The starting design is a nanobody set against a DUF3858 domain-containing protein from Flavobacterium.

Target: MLFFLNEKNPFKQEKREYPVDFGFPFAKRYAITITLPDNFEVENLPKSLGLIMEDNLGVFKFDVAVVDKKIQLSMIHQINEAIFPVDKYEMLKEYYKTMIAKQTEKIVLKRI

Starting nanobody: EVQLVESGGGLVQAGGSLRLSCVASGITIGGNQMAWYRQPPGNERDWVATINDAITLYADSVKGRFTVSRDNAKNTLYLQMNSLEPEDTATYYCWDSSYRIWGQGTLVTVSS

Structure prediction before any mutation:
């Protein structure tokens, strides 16, 4: 559904013995406005979601709303450290799992 | 003054249950992301559970046994811990994302 946010979850292992190395801190930001045709309305809209990791390690923010026949969507995915120690892996894995699941949620329109 | 105070820790036999509380003062926890962490003796602090207005998340080691919740009217975060195992022995801390503060911790000891 949200094909322009097509990240894949790189963290498949249940446990990890070595740090995760992103190489660099990074941020990905998307802002999209979809104008609805006059004969359509939103039937289902994903819920907004924010997740913050401790120690300023990262943040995910997904916001979506309908204003005046426009769907306004924004997403921020920010990783603030290049290297995550082993004790951070479980949190990082759940963070990515949640982020990817949100990105694949559908916006459903209904013809009126 | 902004403060988090954990309570409810103690000694319990394996298979038993405890409920931890984290009372916040000087802040309103509604709308914030909060989390429980634990530090086993001699080890690093591990993530346990996260809650915000949209979602709850759990570490794999506690899924199905622990439940995080909060009562915004009482400004209190809870951790219900069931089917406790000796490996759950740790000092448990609550954390608030908005002020980036930790509580002082409450000790949980699970005996076999």
């Amino acid at each position: 559904m949200l094909f322009f946010l097509n990240e894949k979850n790189p963290f498949k292992q249940e446990k990890r013995e070595y740090p995760v190395d992103f190489g660099f801190p990074f941020a990905k930001r998307y802002a999209i406005t979809i104008t609805l045709p006059d004969n359509f309305e939103v039937e289902n809209l994903p819920k907004s979601l924010g997740l913050i990791m401790e120690d300023n390690l990262g943040v995910f923010k997904f916001d979506v709303a309908v204003v005046d026949k426009k769907i306004q969507l924004s997403m921020i995915h920010q990783i603030n450290e290049a290297i995550f120690p082993v004790d951070k892996y479980e949190m990082l894995k759940e963070y990515y799992k949640t982020m990817i699941a949100k990105q694949t949620e559908k916006i459903v329109l209904k013809r009126i | 003054e902004v403060q988090l105070v954990e309570s409810g820790g103690g000694l319990v036999q394996a298979g038993g249950s405890l409920r931890l509380s984290c009372v916040a003062s000087g802040i309103t926890i509604g709308g914030n992301q909060m989390a429980w962490y634990r530090q086993p003796p001699g080890n690093e602090r591990d993530w346990v559970a996260t809650i915000n207005d949209a979602i709850t998340l759990y570490a794999d080691s506690v899924k199905g046994r622990f439940t995080v919740s909060r009562d915004n009217a009482k400004n209190t975060l809870y951790l219900q811990m069931n089917s406790l195992e000796p490996e759950d022995t740790a000092t448990y801390y609550c954390w608030d994302s908005s002020y980036r503060i930790w509580g002082q911790g409450t000790l949980v000891t699970v005996s076999s």

Numbering is sequential along each chain, with no antibody scheme applied. All structures, and all gains or losses in binding, are computed rather than measured.

The binder's CDR1 and CDR2 lie along a target strand. Binder Q33 and N52 hydrogen-bond to the backbone of target I52 and G50, respectively, while binder I55 and L57 rest on target L49 and L51. The framework contributes too: binder W47 lies against target E90, M91 and E94, and binder D60 and K63 form salt bridges with target K93 and E94.

## Trial 1

The changes are Q to Y at position 33 and R to T at position 100. Q33 touches target L51 and bonds to the I52 backbone; R100 grazes target N56. Does this leave the target bound more firmly than the starting design does?

Result: No, less firmly, the prediction says. No reliable pose emerges. Tyrosine may be unable to reproduce glutamine's backbone bond, though either change could be responsible.

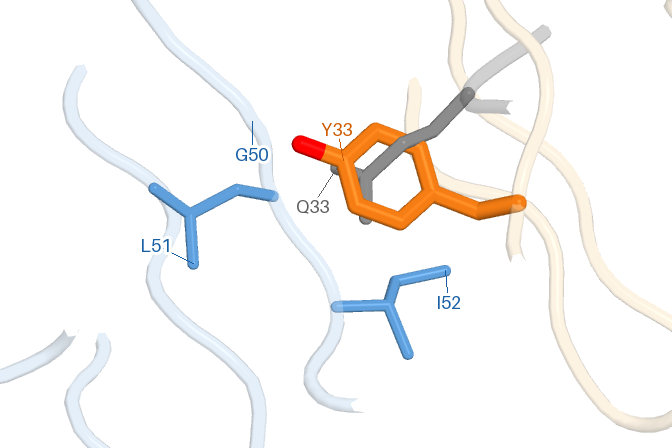
Q to Y at position 33 near target G50, L51 and I52, with the old side chain gray, the new one orange and target residues blue. In every panel, a dashed line is a polar contact in that particular model; a bond that most other predictions lack is treated as absent in the text.

## Trial 2

Next come Q to E at position 33 and I to V at position 55, whose original residues meet target L51 and I52, and target L49, respectively. Does this variant enhance binding?

Result: No, predicted binding falls sharply, and placement is uncertain. Glutamate cannot donate a hydrogen bond as glutamine can, and valine offers less nonpolar surface; either might matter.

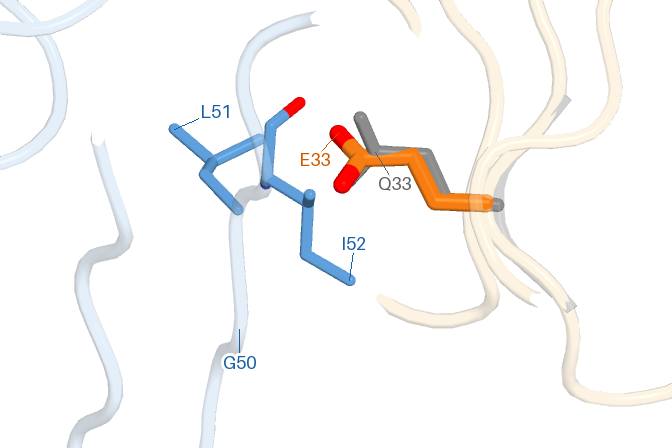
Q to E at position 33, overlaid on the earlier pose, with target G50, L51 and I52.

## Trial 3

In CDR3, S97 brushes target I52 and R100 brushes target N56. Would S to D at position 97 and R to K at position 100 hurt how the binder sticks?

Result: Yes, they are predicted to hurt, and no dependable pose appears. Such faint original contacts explain little.

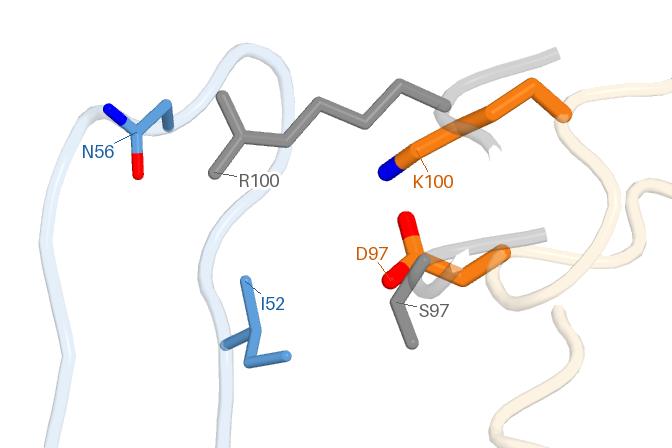
S to D at position 97 and R to K at position 100, with target I52 and N56.

## Trial 4

Binder S97 only skims target I52, and S98 has no lasting contact. Is binding impaired by S to A at position 97 and S to R at position 98?

Result: Not at all; predicted binding is enhanced, and this variant becomes the current lead. Neither new residue touches the target consistently, so direct contacts do not explain the gain.

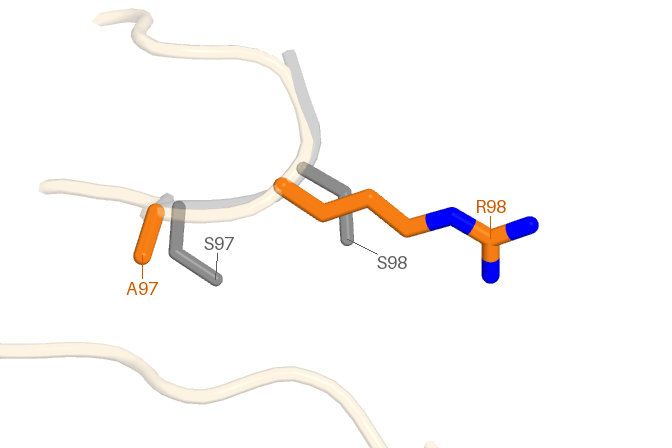
S to A at position 97 and S to R at position 98, with the old binder overlaid on the new pose.

## Trial 5

In the current lead, CDR2's A54 grazes target N56, and L57 nestles against target G50, L51, I52 and V59. Does the binder do better with A to Y at position 54 and L to Y at position 57?

Result: No, it is predicted to bind far worse, with no trustworthy pose. An aromatic ring may overcrowd the surface that leucine fits, though position 54 could contribute.

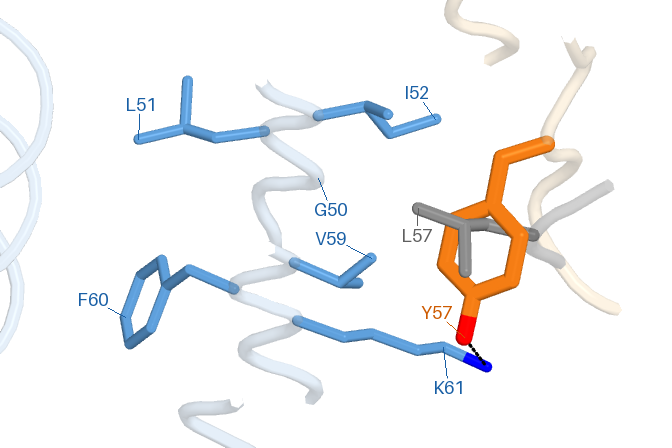
L to Y at position 57, with target G50, L51, I52, V59, F60 and K61.

## Trial 6

Binder T50 hydrogen-bonds to the target's G50 backbone, binder N52 bonds to target N56, and both touch target I52. Do T to F at position 50 and N to S at position 52 weaken the interaction?

Result: Yes, the modelled interaction weakens greatly, and the pose is unresolved. Phenylalanine adds bulk and lacks threonine's hydroxyl, while serine may be too short to replace asparagine.

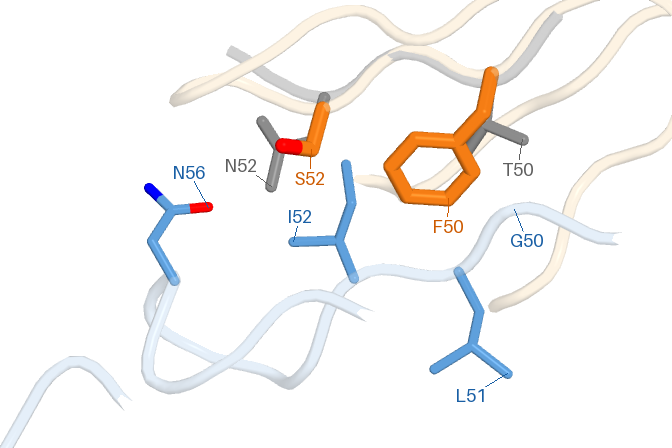
T to F at position 50 and N to S at position 52, overlaid on the earlier pose, with target G50, L51, I52 and N56.

## Trial 7

Binder A54 lightly touches target N56, and Y58 bonds through its backbone to target K61. Do A to P at position 54 and Y to N at position 58 leave the target bound more firmly than the current lead does?

Result: Yes, more firmly in the prediction, and this becomes the current lead. P54 makes no lasting contact, and N58 keeps the backbone bond. The pose shifts: binder N52 now bonds to the target's I52 backbone, and binder L57 trades target L51 for K61. Proline may stiffen CDR2 helpfully, but neither change is tested alone.

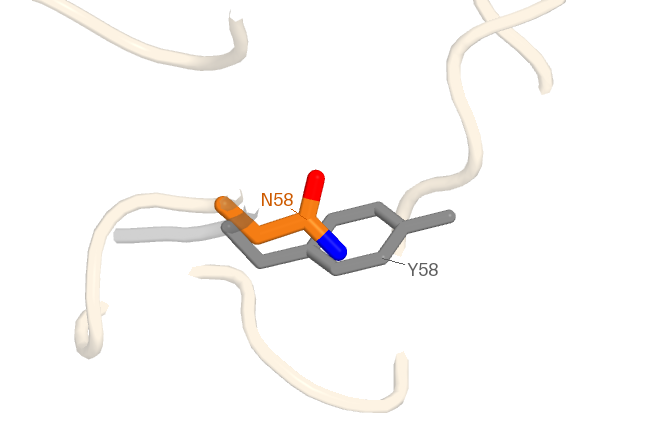
Y to N at position 58, with no target residue close enough to draw.

## Trial 8

Binder I51 skims target I52, while I55 now lies against target I52 and N56. Do I to A at position 51 and I to F at position 55 enhance binding?

Result: No, they reduce predicted binding. A51 loses its faint contact, and F55 keeps both partners while adding target D55. The ring may fit less well, or alanine may support the loop poorly.

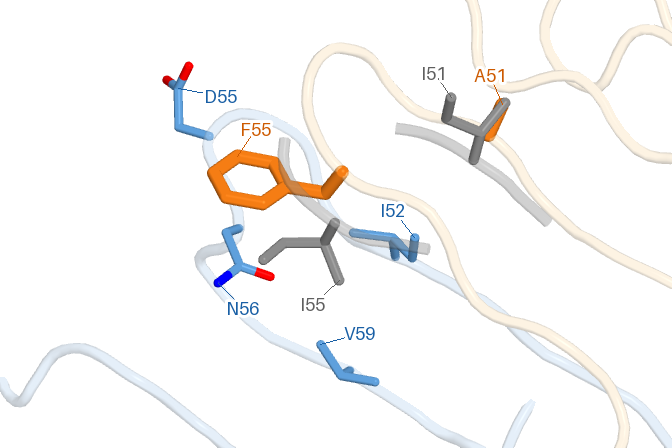
I to F at position 55 and I to A at position 51, with target I52, D55, N56 and V59.

## Trial 9

Binder P54 has no regular target partner, and N58 makes a backbone bond to target K61. Would P to V at position 54 and N to Y at position 58 hurt?

Result: Yes, they are predicted to hurt badly. V54 touches target N56, and Y58 retains the backbone bond. Binder N52 switches from the target's I52 backbone to N56, binder I55 loses target N56, and binder L57 returns from target K61 to L51. This seems to undo the arrangement gained in trial 7.

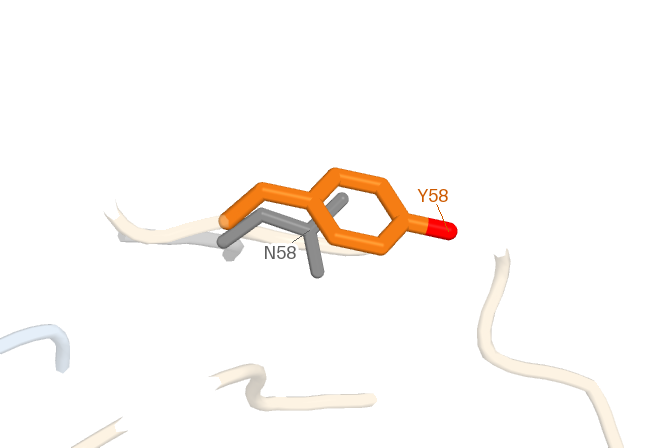
N to Y at position 58, with no target residue near enough to show.

## Trial 10

Binder Q33 bonds to the target's I52 backbone, and I55 rests on target I52 and N56. Is binding impaired by Q to H at position 33 and I to L at position 55?

Result: Yes, predicted binding is impaired. L55 keeps the same partners, whereas H33 touches target L51 without making the backbone bond. That missing bond is a plausible cause, though leucine's shape could also matter.

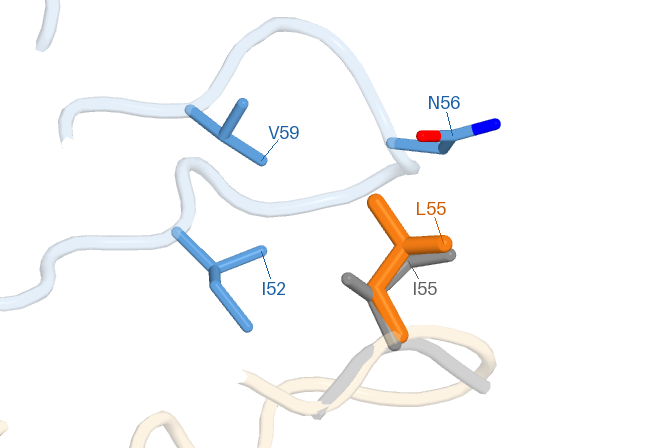
I to L at position 55, with target I52, N56 and V59.

## Trial 11

Binder T50 and L57 both press on target G50 and I52; T50 also bonds to the G50 backbone, and L57 reaches target K61. Is binding better with T to Q at position 50 and L to F at position 57?

Result: No, it is computed to be far worse, without a convincing pose. Both replacements are larger and may keep the binder from lying close to the strand.

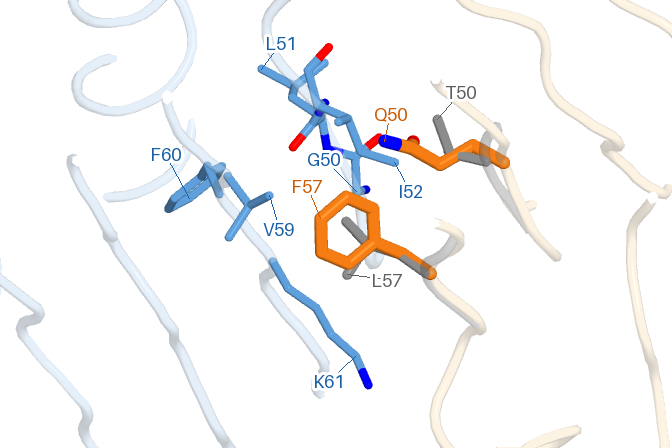
L to F at position 57 and T to Q at position 50, overlaid on the earlier pose, with target G50, I52 and K61 among their neighbors.

## Trial 12

Binder N52 touches target I52 and bonds to its backbone, while A59 just reaches target D63. Do N to V at position 52 and A to L at position 59 weaken the interaction?

Result: Yes, the predicted interaction weakens severely, and no clear pose forms. Valine's early branching may fit poorly, or leucine may crowd the area near target D63.

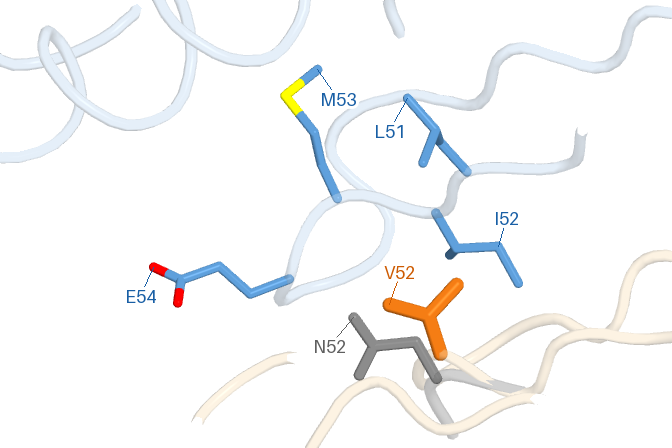
N to V at position 52, overlaid on the earlier pose, with target L51, I52, M53 and E54.

## Trial 13

Binder T50 bonds to the target's G50 backbone, and N58's backbone bonds to target K61. Do T to I at position 50 and N to Q at position 58 leave the target held more firmly than the current lead does?

Result: No, far less firmly by prediction, with the placement in doubt. Isoleucine branches like threonine but is larger and has no hydroxyl, suggesting that branching alone is insufficient. Glutamine may share the blame.

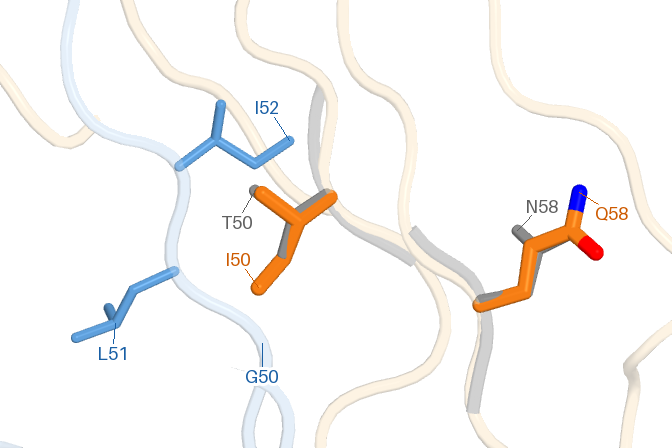
T to I at position 50 and N to Q at position 58, overlaid on the earlier pose, with target G50, L51 and I52.

## Trial 14

Binder N52 bonds to the backbone of target I52, a residue that binder T56 only brushes. Do N to L at position 52 and T to I at position 56 enhance binding?

Result: No, predicted binding is essentially unaltered, so the current lead stays. L52 gives up the bond but touches target I52 and E54, I56 makes no consistent contact, and binder L57 swaps target K61 for L51. Leucine resembles asparagine in shape, so its packing may offset the lost bond.

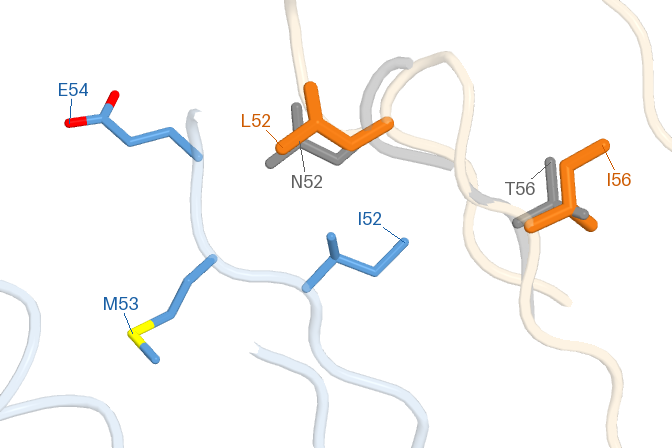
N to L at position 52 and T to I at position 56, with target I52, M53 and E54.

## Trial 15

Binder T50 sits on target G50 and I52, and I55 on target I52 and N56. Would T to R at position 50 and I to Q at position 55 hurt?

Result: Yes, they are expected to hurt greatly, and no reliable pose is found. Arginine probably lacks room against the strand, and glutamine may cover target I52 less well than isoleucine.

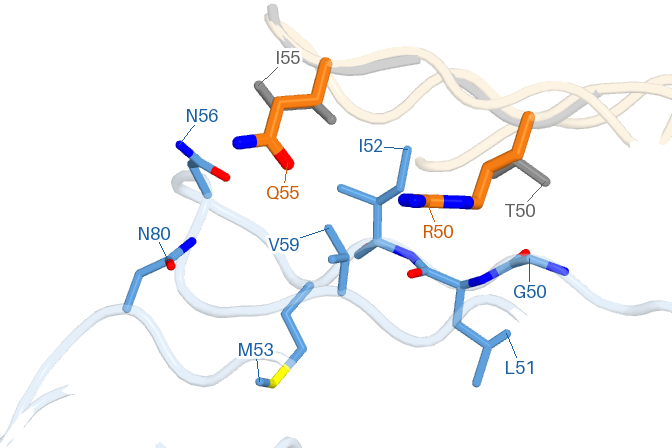
T to R at position 50 and I to Q at position 55, overlaid on the earlier pose, with target residues including G50, I52 and N56.

## Trial 16

Neither binder P54 nor R98 touches the target consistently. Is binding impaired by P to V at position 54 and R to S at position 98?

Result: Yes, it is heavily impaired in the model. V54 meets target N56, S98 stays clear, and binder D46 gains target K47. As in trial 9, the binder loses N52's bond to the I52 backbone, I55's contact with N56 and L57's with K61. The repetition points to the shared change at position 54, without isolating it.

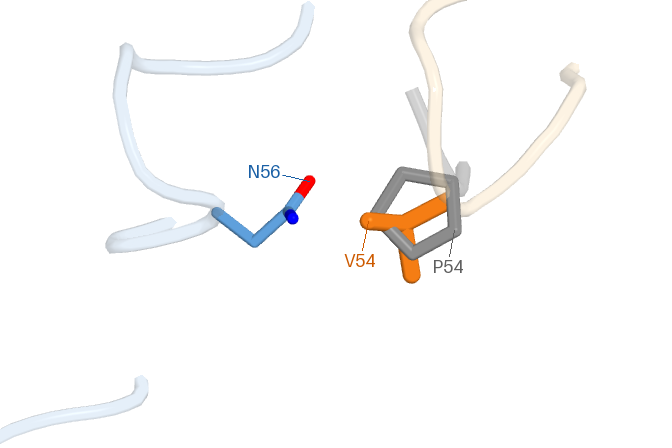
P to V at position 54, with target N56.

## Trial 17

Binder T50 bonds to the target's G50 backbone, and N58's backbone to target K61. Does the binder do better with T to H at position 50 and N to Y at position 58?

Result: No, predicted binding is far worse, and the pose is indeterminate. Histidine can hydrogen-bond, but its ring may be too bulky here; tyrosine's share is unknown.

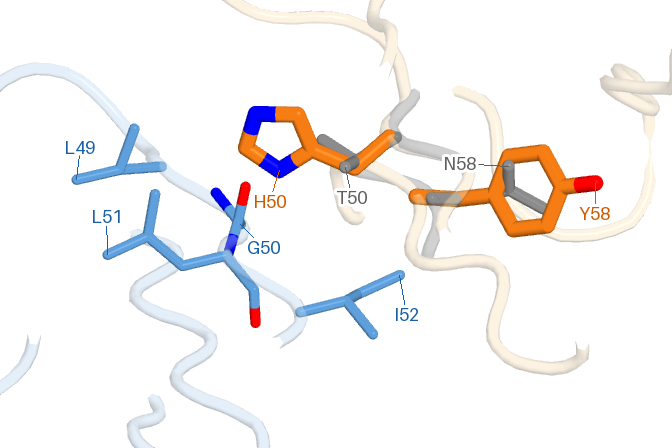
T to H at position 50 and N to Y at position 58, overlaid on the earlier pose, with target L49, G50, L51 and I52.

## What the target favors

The best design comes from trial 7 and carries P54, N58, A97 and R98. It is predicted to bind far better than the start, with moderate confidence in its interface.

Final nanobody: EVQLVESGGGLVQAGGSLRLSCVASGITIGGNQMAWYRQPPGNERDWVATINDPITLNADSVKGRFTVSRDNAKNTLYLQMNSLEPEDTATYYCWDARYRIWGQGTLVTVSS

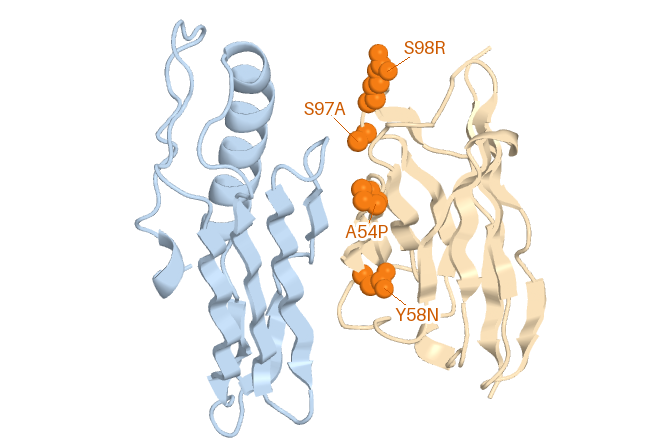
The final complex, with the target pale blue, the binder pale orange and side chains that differ from the start as orange spheres.

The predictions favor a close fit along target G50 to I52, with binder T50 and Q33 bonding to that backbone. Position 50 seems to need a small polar side chain: every larger replacement fares far worse, though always alongside another change. Position 52 accepts asparagine or, with I56, leucine. Aliphatic I55 and L57 suit the surface around target I52, and P54 with N58 appears to support their placement.

In the framework, binder W47 covers target S48 to G50 and K61, while binder D46 and D60 form salt bridges with target K47 and K61. These positions go untested, as does D60's closeness to the like-charged target D63.

Overall, the predictions favor keeping A97, R98 and the compact CDR2 face, and avoiding aromatic rings at 55 or 57, valine at 54, bulk at 50 and replacement of Q33.